# A small β-rich binder on a redoxin-like domain: reading the interface residue by residue

## The surface being covered

The binder covers a patch where helices, strands and loops of the target meet. Much of the patch is greasy, with methionine, isoleucine, proline and phenylalanine side chains exposed. Lysines, an arginine and histidines are set around and among them, so the surface offers both oily contacts and positive charge. The target is a redoxin domain-containing protein from *Ekhidna* sp., a member of the thioredoxin-like family.

Target sequence: MKPFILTFINTILFSFTVSAQGSFPYSATLTDIQGNEINSNTFTNQGKPLIIDFWGAFCKPCIVKYHSMAEVYKQWQKDTRVKIIIISIDHEKMQSKSKEMIEKYDWPFEAYFDPNQELLEQLSSTSSVPQTFIYDGDFNLIKKKKGARIIPKDPSVDQSKIMEIMHESGSLESLTCDLTEYREAVKLAAKEE

The binder is a minibinder of 63 residues.

Starting design: MSEYFNTIPPKEIPVEINGKKATLMMIKMYREDDPEGAKLRAFIQPDDSDEIIEIPVSEVLKR

Three binder segments do most of the work in the starting design. Strand 1 runs beside the target's Ala148 and Val129, with Tyr4 on a greasy cluster and Glu3 paired with the target's Lys145. The loop after it carries Ile8 to the target's Ile89 and Val129. Strand 3 lies across the target's helices and Phe58. No experiment was done: structures and rankings alike are computed, and every effect on binding is a model's prediction. The starting design is the first reference, and each round is compared with the reference of the moment.

## Strands 3 and 1 over the helices

The first round makes two replacements in strand 3, M25F and K28F, and the pair ranks worse. In the reference, Met25 packs against the target's His91 and Met94, while Lys28 sits uncomfortably near another positive charge, the target's Lys60. The model does not place the variant reliably, so its new contacts cannot be read and the result stays unexplained. The starting design remains the reference.

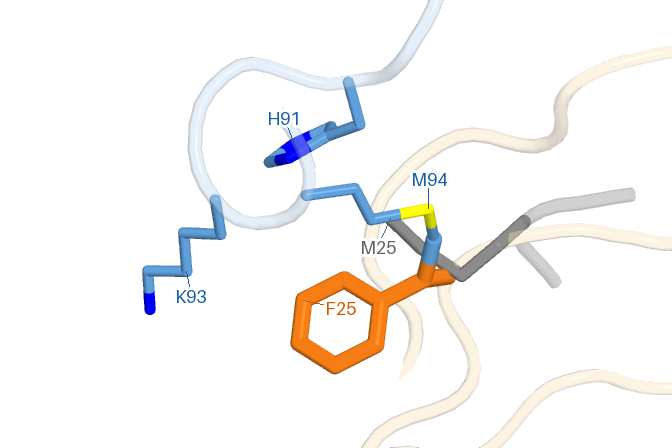
Close-up of M25F, with the old side chain in gray, the new one in orange and the target's His91, Lys93 and Met94 in blue. Here and below, any dashes link polar atoms that lie close in one sampled model; the discussion ignores those that don't recur across predictions.

Round two combines Y4F and N6D in strand 1 with M26P in strand 3 and K39D in strand 4. It ranks worse, and the reference stands. Tyr4 had packed on the target's Pro61, Ile150, Ile162 and Met166; Asn6 had hydrogen-bonded through its side chain to the backbone of Phe58; Met26 had covered Phe58; Lys39 had only grazed His167. The variant's pose is again too uncertain to compare. Proline fits poorly inside a β-strand, so M26P may contribute, but four simultaneous changes cannot be separated.

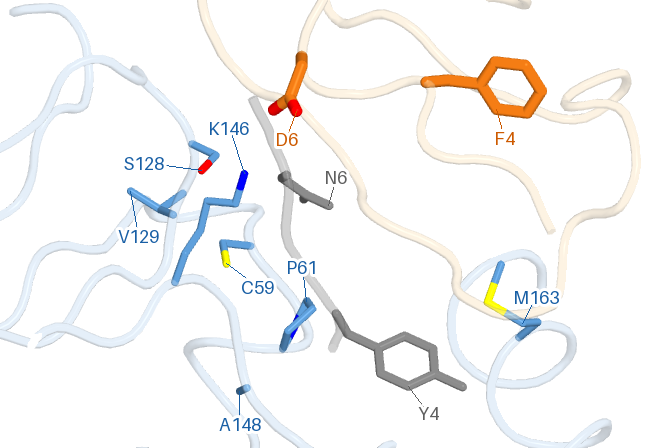
Close-up of Y4F and N6D, laid onto the earlier design's pose, near the target's Cys59, Pro61, Val129 and Ala148.

Next come neighbors in strand 3, Y30R and R31V, which together rank worse and leave the reference unchanged. Tyr30 had spread over the target's Lys60, Pro61, Met163, Met166 and His167, and Arg31 had packed on Met163. The variant has no dependable pose. One plausible cost is putting a charged arginine where an aromatic ring had covered a largely greasy patch, though R31V could matter too.

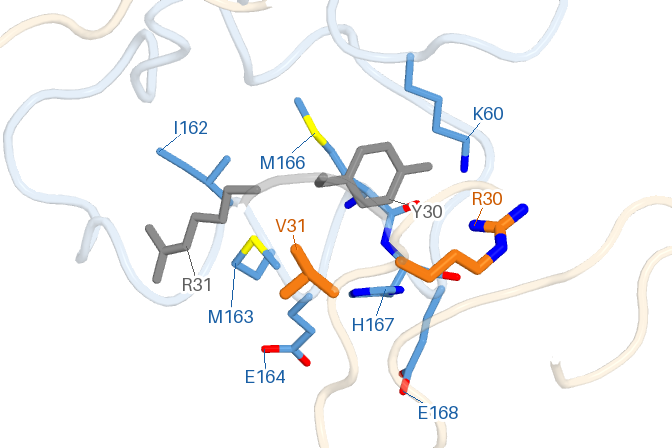
Close-up of Y30R and R31V, laid onto the earlier design's pose, near the target's Lys60, Met163, Met166 and His167.

## The loop beside Ser127, and strand 3 again

Round four is a single replacement, I8T, in the loop after strand 1. It ranks worse, so the starting design is still the reference. Ile8 packs on the target's Ile89 and Val129, while its backbone hydrogen-bonds to Gln117 and Ser127. The variant's own contacts cannot be trusted, but the loss belongs to this position alone. Threonine is smaller and more polar than isoleucine, and so probably fills the greasy spot less well.

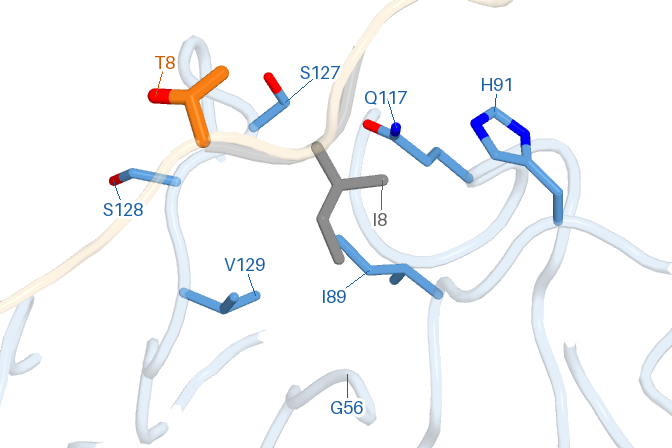
Close-up of I8T near the target's Ile89, Gln117, Ser127 and Val129.

The fifth round replaces four residues: T7K at the end of strand 1, E12P in the following loop, and M25F and Y30V in strand 3. The set ranks better and becomes the new reference. Lys7 grazes the target's Ser127 and Ser128 just as Thr7 did, and Pro12 still packs on His91. Phe25 keeps the contacts of Met25 with His91 and Met94 and adds Lys93. Val30, by contrast, gives up most of the tyrosine's reach and keeps only Met163. The broader contact of Phe25 may help, but the round does not show which replacement is responsible.

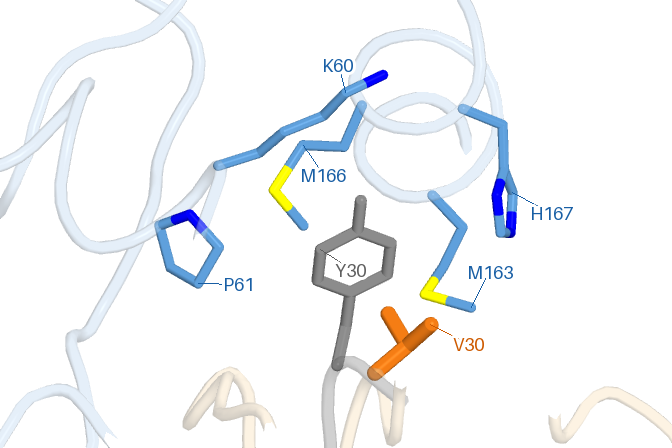
Close-up of Y30V near the target's Lys60, Pro61, Met163, Met166 and His167.

Round six tests K28F in strand 3 with R41S in strand 4, and it ranks about the same, so the reference does not move. Phe28 no longer brings a positive charge near the target's Lys60, yet it finds no lasting contact of its own. Ser41 gains a hydrogen bond to the target's His167, and the binder's Met29 now packs on Pro61. These modest gains do not add up to a clear predicted benefit.

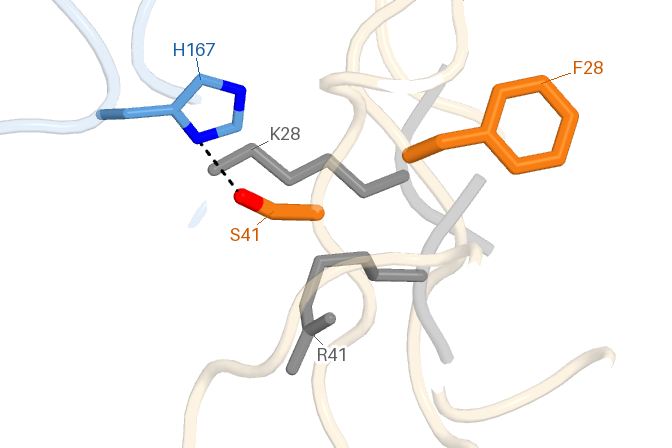
Close-up of K28F and R41S, with the target's His167 drawn.

## Strand 1 and the basic edge

Round seven brings E3M in strand 1, P12V in the loop, and F25N and V30E in strand 3. It ranks worse, and the reference is kept. Glu3 had formed a salt bridge with the target's Lys145; Met3 has no charge with which to do so and makes no steady contact. Val12 moves from His91 to His167, Asn25 only skims Phe58 and His167, and Glu30 loses Met163. The whole binder sits differently, so the lost salt bridge is one likely factor among several.

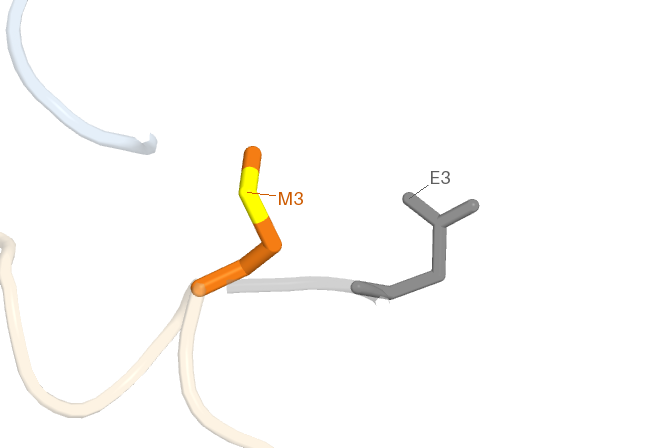
Close-up of E3M, with the old binder laid onto the new pose and no target residue close enough to be drawn.

The eighth round pairs S2A, near the start of the chain, with I17V in strand 2. It ranks better, and the variant becomes the reference. Ala2 lightly touches the target's Ala148, Arg149 and Ile150, exactly as Ser2 did, and residue 17 meets nothing on the target in either version. The interface contacts therefore do not explain the improvement.

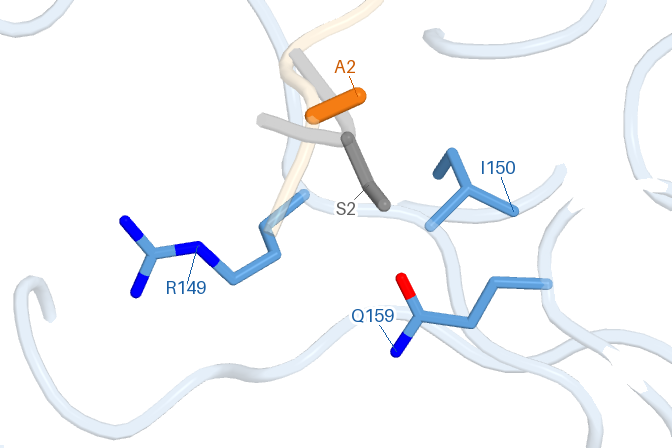
Close-up of S2A near the target's Arg149, Ile150 and Gln159.

Round nine changes Y4T in strand 1, M29R in strand 3, R41E in strand 4 and I52L in a later loop. It ranks far worse, and the reference holds. Here Tyr4 packs on five greasy target residues, Pro61, Ile150, Ile162, Met163 and Met166, while its backbone pairs with Ala148. Arg41 packs on His167, Ile52 on Met94, and Met29 on nothing steadily. The variant cannot be placed with confidence. Threonine is too small to cover what tyrosine covers, which probably hurts, but the other three replacements may share the blame.

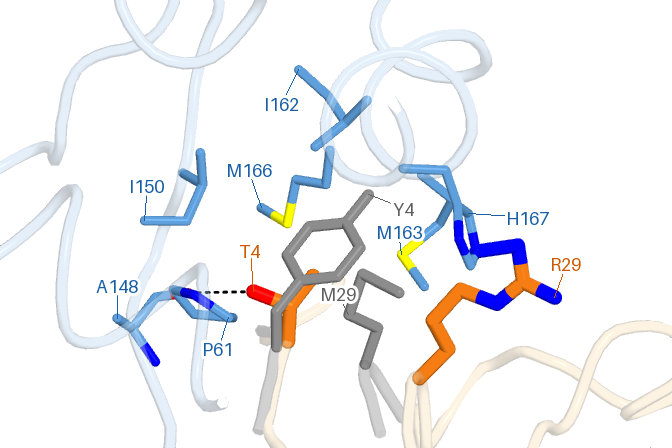
Close-up of Y4T and M29R near the target's Pro61, Ile150, Ile162, Met163 and Met166.

## Between Phe58 and His167

Round ten returns to K28F, now with L61K near the end of the chain, and ranks about the same; the reference is unchanged. This time Phe28 settles on the target's Pro61, Met163, Met166 and His167, where Lys28 had only brushed Phe58. The binder's Glu54 also gains a salt bridge with Lys60 and packs on His167. Residue 61 touches nothing before or after. The added contacts look favorable, yet the ranking does not reflect them, and the contacts do not say why.

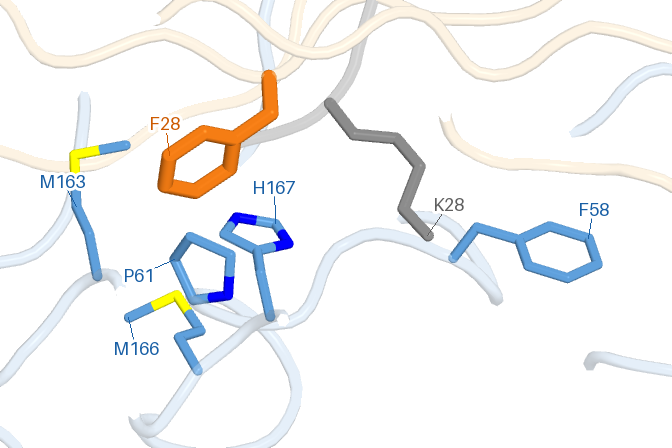
Close-up of K28F near the target's Phe58, Pro61, Met163, Met166 and His167.

Round eleven joins K28F with M26S, also in strand 3. The pair ranks better and supplies the next reference. Phe28 and Glu54 make the same new contacts as in the round before, while Ser26 merely grazes the target's Phe58, on which Met26 had packed. Those shared contacts cannot alone account for the gain. Either M26S helps, despite touching less, or L61K had been holding the previous variant back; the two rounds do not decide between them.

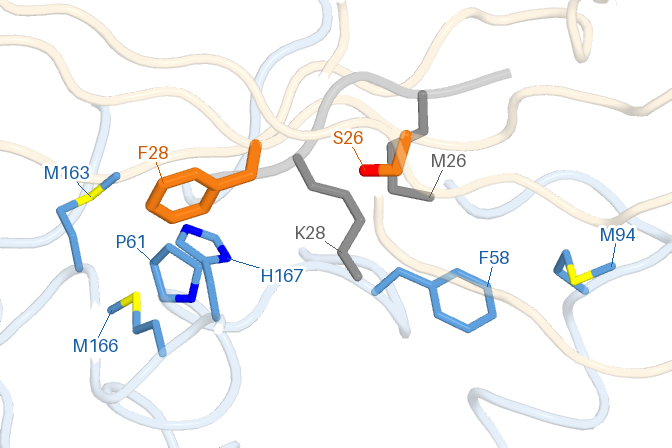
Close-up of K28F and M26S near the target's Phe58, Pro61, Met163, Met166 and His167.

Round twelve replaces N6Y in strand 1, I8S in the loop, F28V in strand 3 and I52P in the later loop. It ranks far worse, so the reference stays. Tyr6 packs on the target's Phe58, Cys59 and Pro61 but loses the side-chain hydrogen bond that Asn6 made to the backbone of Phe58. Ser8 no longer packs on Ile89 or Val129, Val28 keeps only His167 of four partners, and Pro52 keeps Met94 but drops Phe58. The likeliest common thread is lost greasy coverage at positions 8, 28 and 52, though their shares are unknown.

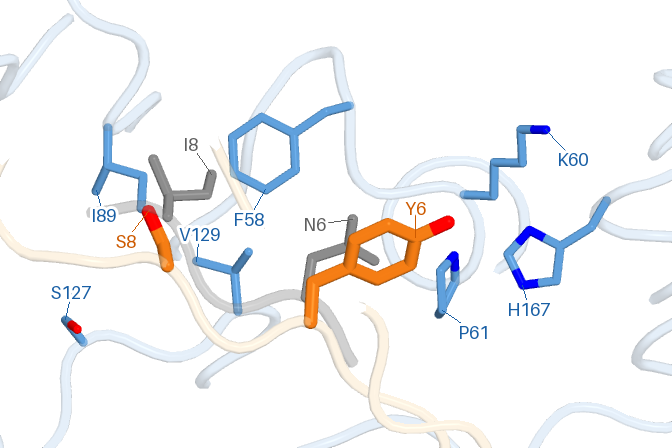
Close-up of N6Y and I8S near the target's Phe58, Pro61, Ile89, Ser127 and Val129.

Round thirteen has two replacements, F28M in strand 3 and E54K in strand 5. It ranks far worse and does not displace the reference. Glu54 had bridged to the target's Lys60 and hydrogen-bonded to His167, whereas Lys54 makes no steady contact. Met28 also loses all four partners of Phe28. The pose shifts, and even the distant Ile8 loses Ile89 and its backbone pairing with Ser127. A lysine facing Lys60 would set like charges against each other, a probable part of the problem, but F28M is not cleared.

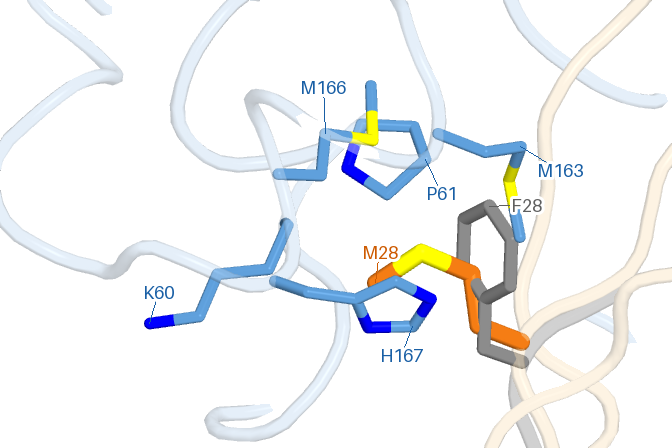
Close-up of F28M near the target's Lys60, Pro61, Met163, Met166 and His167.

## The basic strand and the His167 side

Round fourteen pairs E3Q in strand 1 with P12H in the loop, and it ranks worse; the reference remains. Glu3 had salt bridges with the target's Lys145 and Arg149. Gln3 still hydrogen-bonds to Lys145 and packs on Arg149, but it is neutral, and the lost charge attraction is a reasonable suspect. His12 actually adds contact, with a hydrogen bond to His91 and packing on Lys93, so more contact at that position does not rescue the pair.

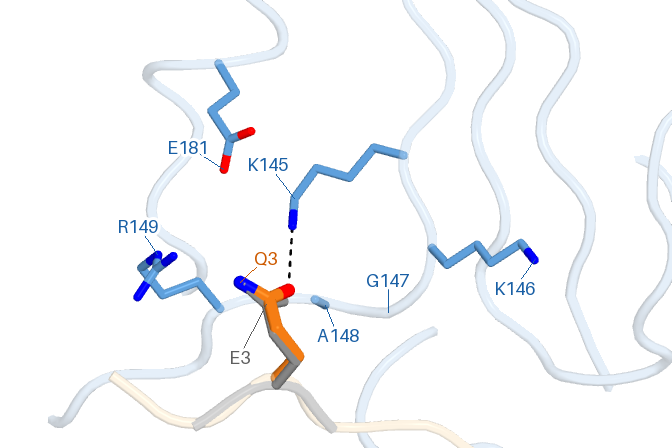
Close-up of E3Q near the target's Lys145, Arg149 and Glu181.

In round fifteen, V30Y in strand 3 accompanies R41S in strand 4. The ranking is about the same, and the reference carries on. Tyr30 packs on the target's Met163, as Val30 did, so the larger ring gains no new partner. Ser41 exchanges the packing of Arg41 on His167 for a hydrogen bond, while the binder's Glu54 stops packing on that histidine.

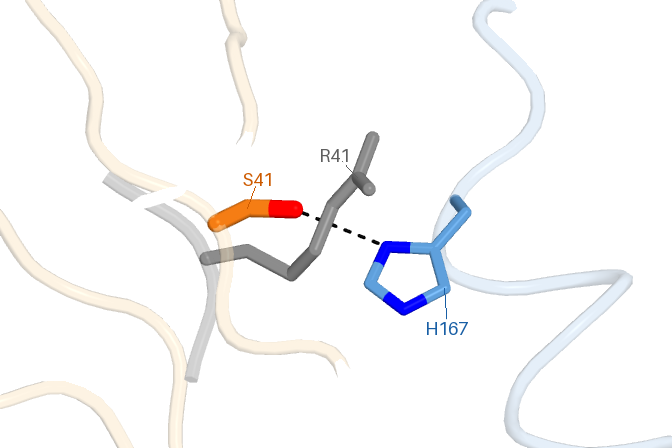
Close-up of R41S, with the target's His167 drawn.

Round sixteen makes R41S alone. It ranks better and becomes the reference. Ser41 now barely meets the target's His167, so the benefit does not come from a stronger contact there. Elsewhere, Arg31 gains a side-chain hydrogen bond to the backbone of Lys146, Leu40 packs on Met163 and Pro10 on Ser127. Against that, Phe28 and Val30 let go of Met163, and Glu3 loses a hydrogen bond to the backbone of Arg149. This mixed exchange does not settle the cause. Set beside the previous round, though, it suggests that V30Y had cancelled the predicted gain.

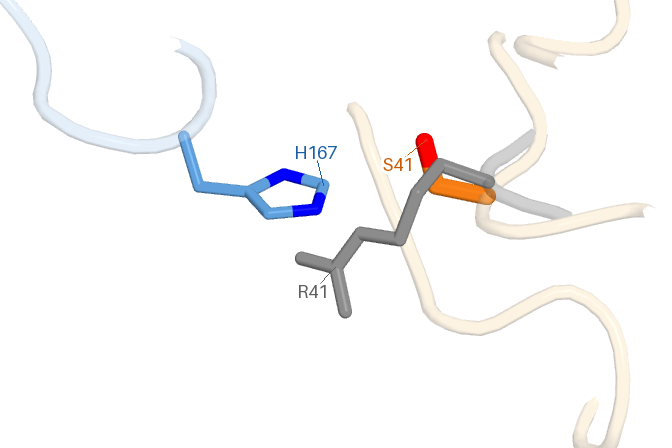
Close-up of R41S on its own, with the target's His167 drawn.

Round seventeen is another single replacement, R31E in strand 3, and it ranks worse, leaving the reference in place. Glu31 loses the hydrogen bond to the backbone of the target's Lys146 and finds no steady partner. Phe28 and Val30 regain Met163, and Glu3 regains its bond to the backbone of Arg149, while Leu40 leaves Met163. Losing the arginine's hydrogen bond is the simplest explanation, and the recovered contacts evidently do not make up for it.

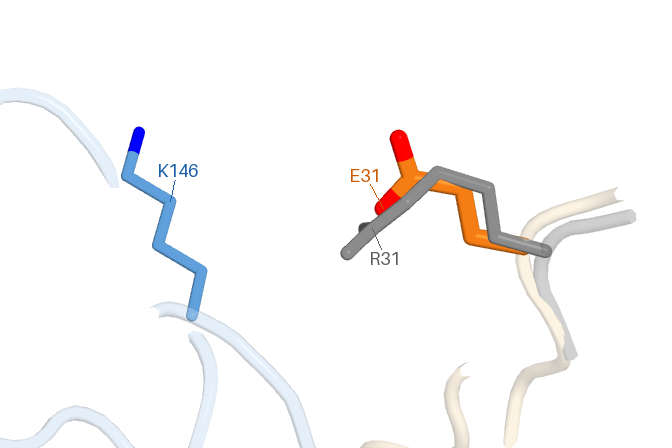
Close-up of R31E, with the target's Lys146 drawn.

## The chain start and the proline loop

Round eighteen alters M1N at the chain start, P9S and P10T in the loop after strand 1, and I52M in the later loop. It ranks far worse, and the reference is retained. Asn1 keeps the target's Arg149 but loses Gln159. Ser9 and Thr10 only skim the surface, whereas Pro10 had packed on Gln117 and Ser127. Met52 holds both Phe58 and Met94. Ile8 loses a backbone hydrogen bond to Gln117, and Arg31 loses its bond to Lys146. Replacing two rigid prolines with more flexible residues may loosen this loop, though the other replacements cloud the reading.

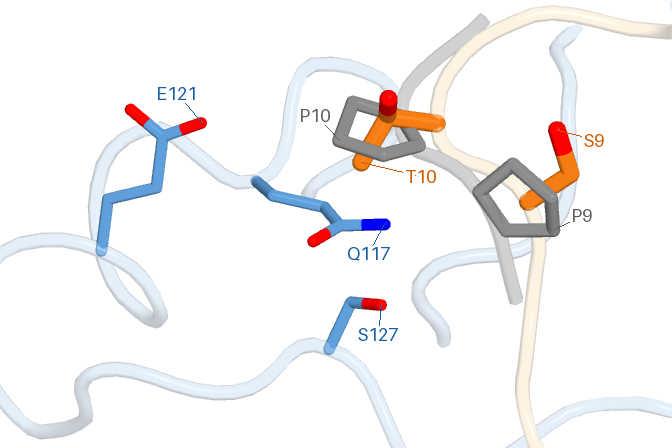
Close-up of P10T and P9S near the target's Gln117, Glu121 and Ser127.

The best design overall is therefore the R41S variant of round sixteen, which ranks far better than the starting design.

Final design: MAEYFNKIPPKPIPVEVNGKKATLFSIFMVREDDPEGAKLSAFIQPDDSDEIIEIPVSEVLKR

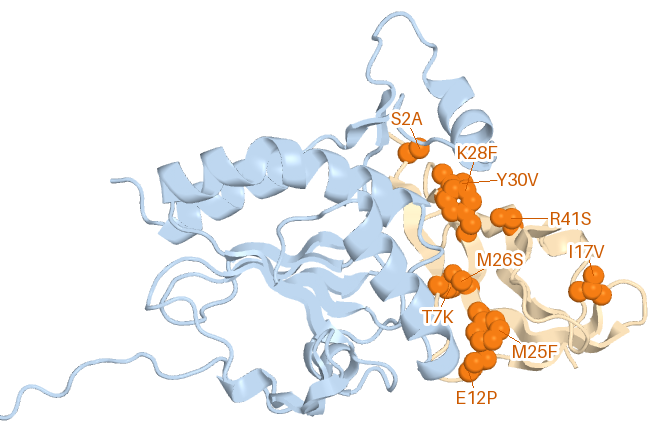
The whole final complex, with the target in pale blue, the binder in pale orange and the side chains that differ from the start as orange spheres.

## What this target wants from a binder

The predictions favor a greasy core with charges placed around it. At position 8, isoleucine suits the target's Ile89 and Val129: threonine alone ranks worse, and serine appears in a set that ranks far worse. Tyrosine at position 4 is well matched to the cluster around Pro61, Ile150 and Met166, since both sets that replace it lose ground. Phenylalanine at position 28 can cover Pro61, Met166 and His167, but its value depends on its surroundings, and K28F never proves itself alone.

Charge should complement the target. Glutamate is favored at position 3, facing Lys145, and at position 54, facing Lys60, although the evidence comes from combined replacements. Arginine at position 31 has firmer support, because R31E alone ranks worse. Asparagine at position 6 bonds to the backbone of Phe58, and neither set that replaces it does well.

Bigger is not always better. Serine beats arginine at position 41 when tested alone, and valine appears preferable to tyrosine at position 30 in that setting. Prolines at positions 9, 10 and 12 are worth keeping, though no round isolates them.

The things to avoid are small polar residues at position 8, a lysine opposite Lys60, and the loss of negative charge beside Lys145. Contact alone is an incomplete guide: S2A with I17V ranks better with no visible change at the interface.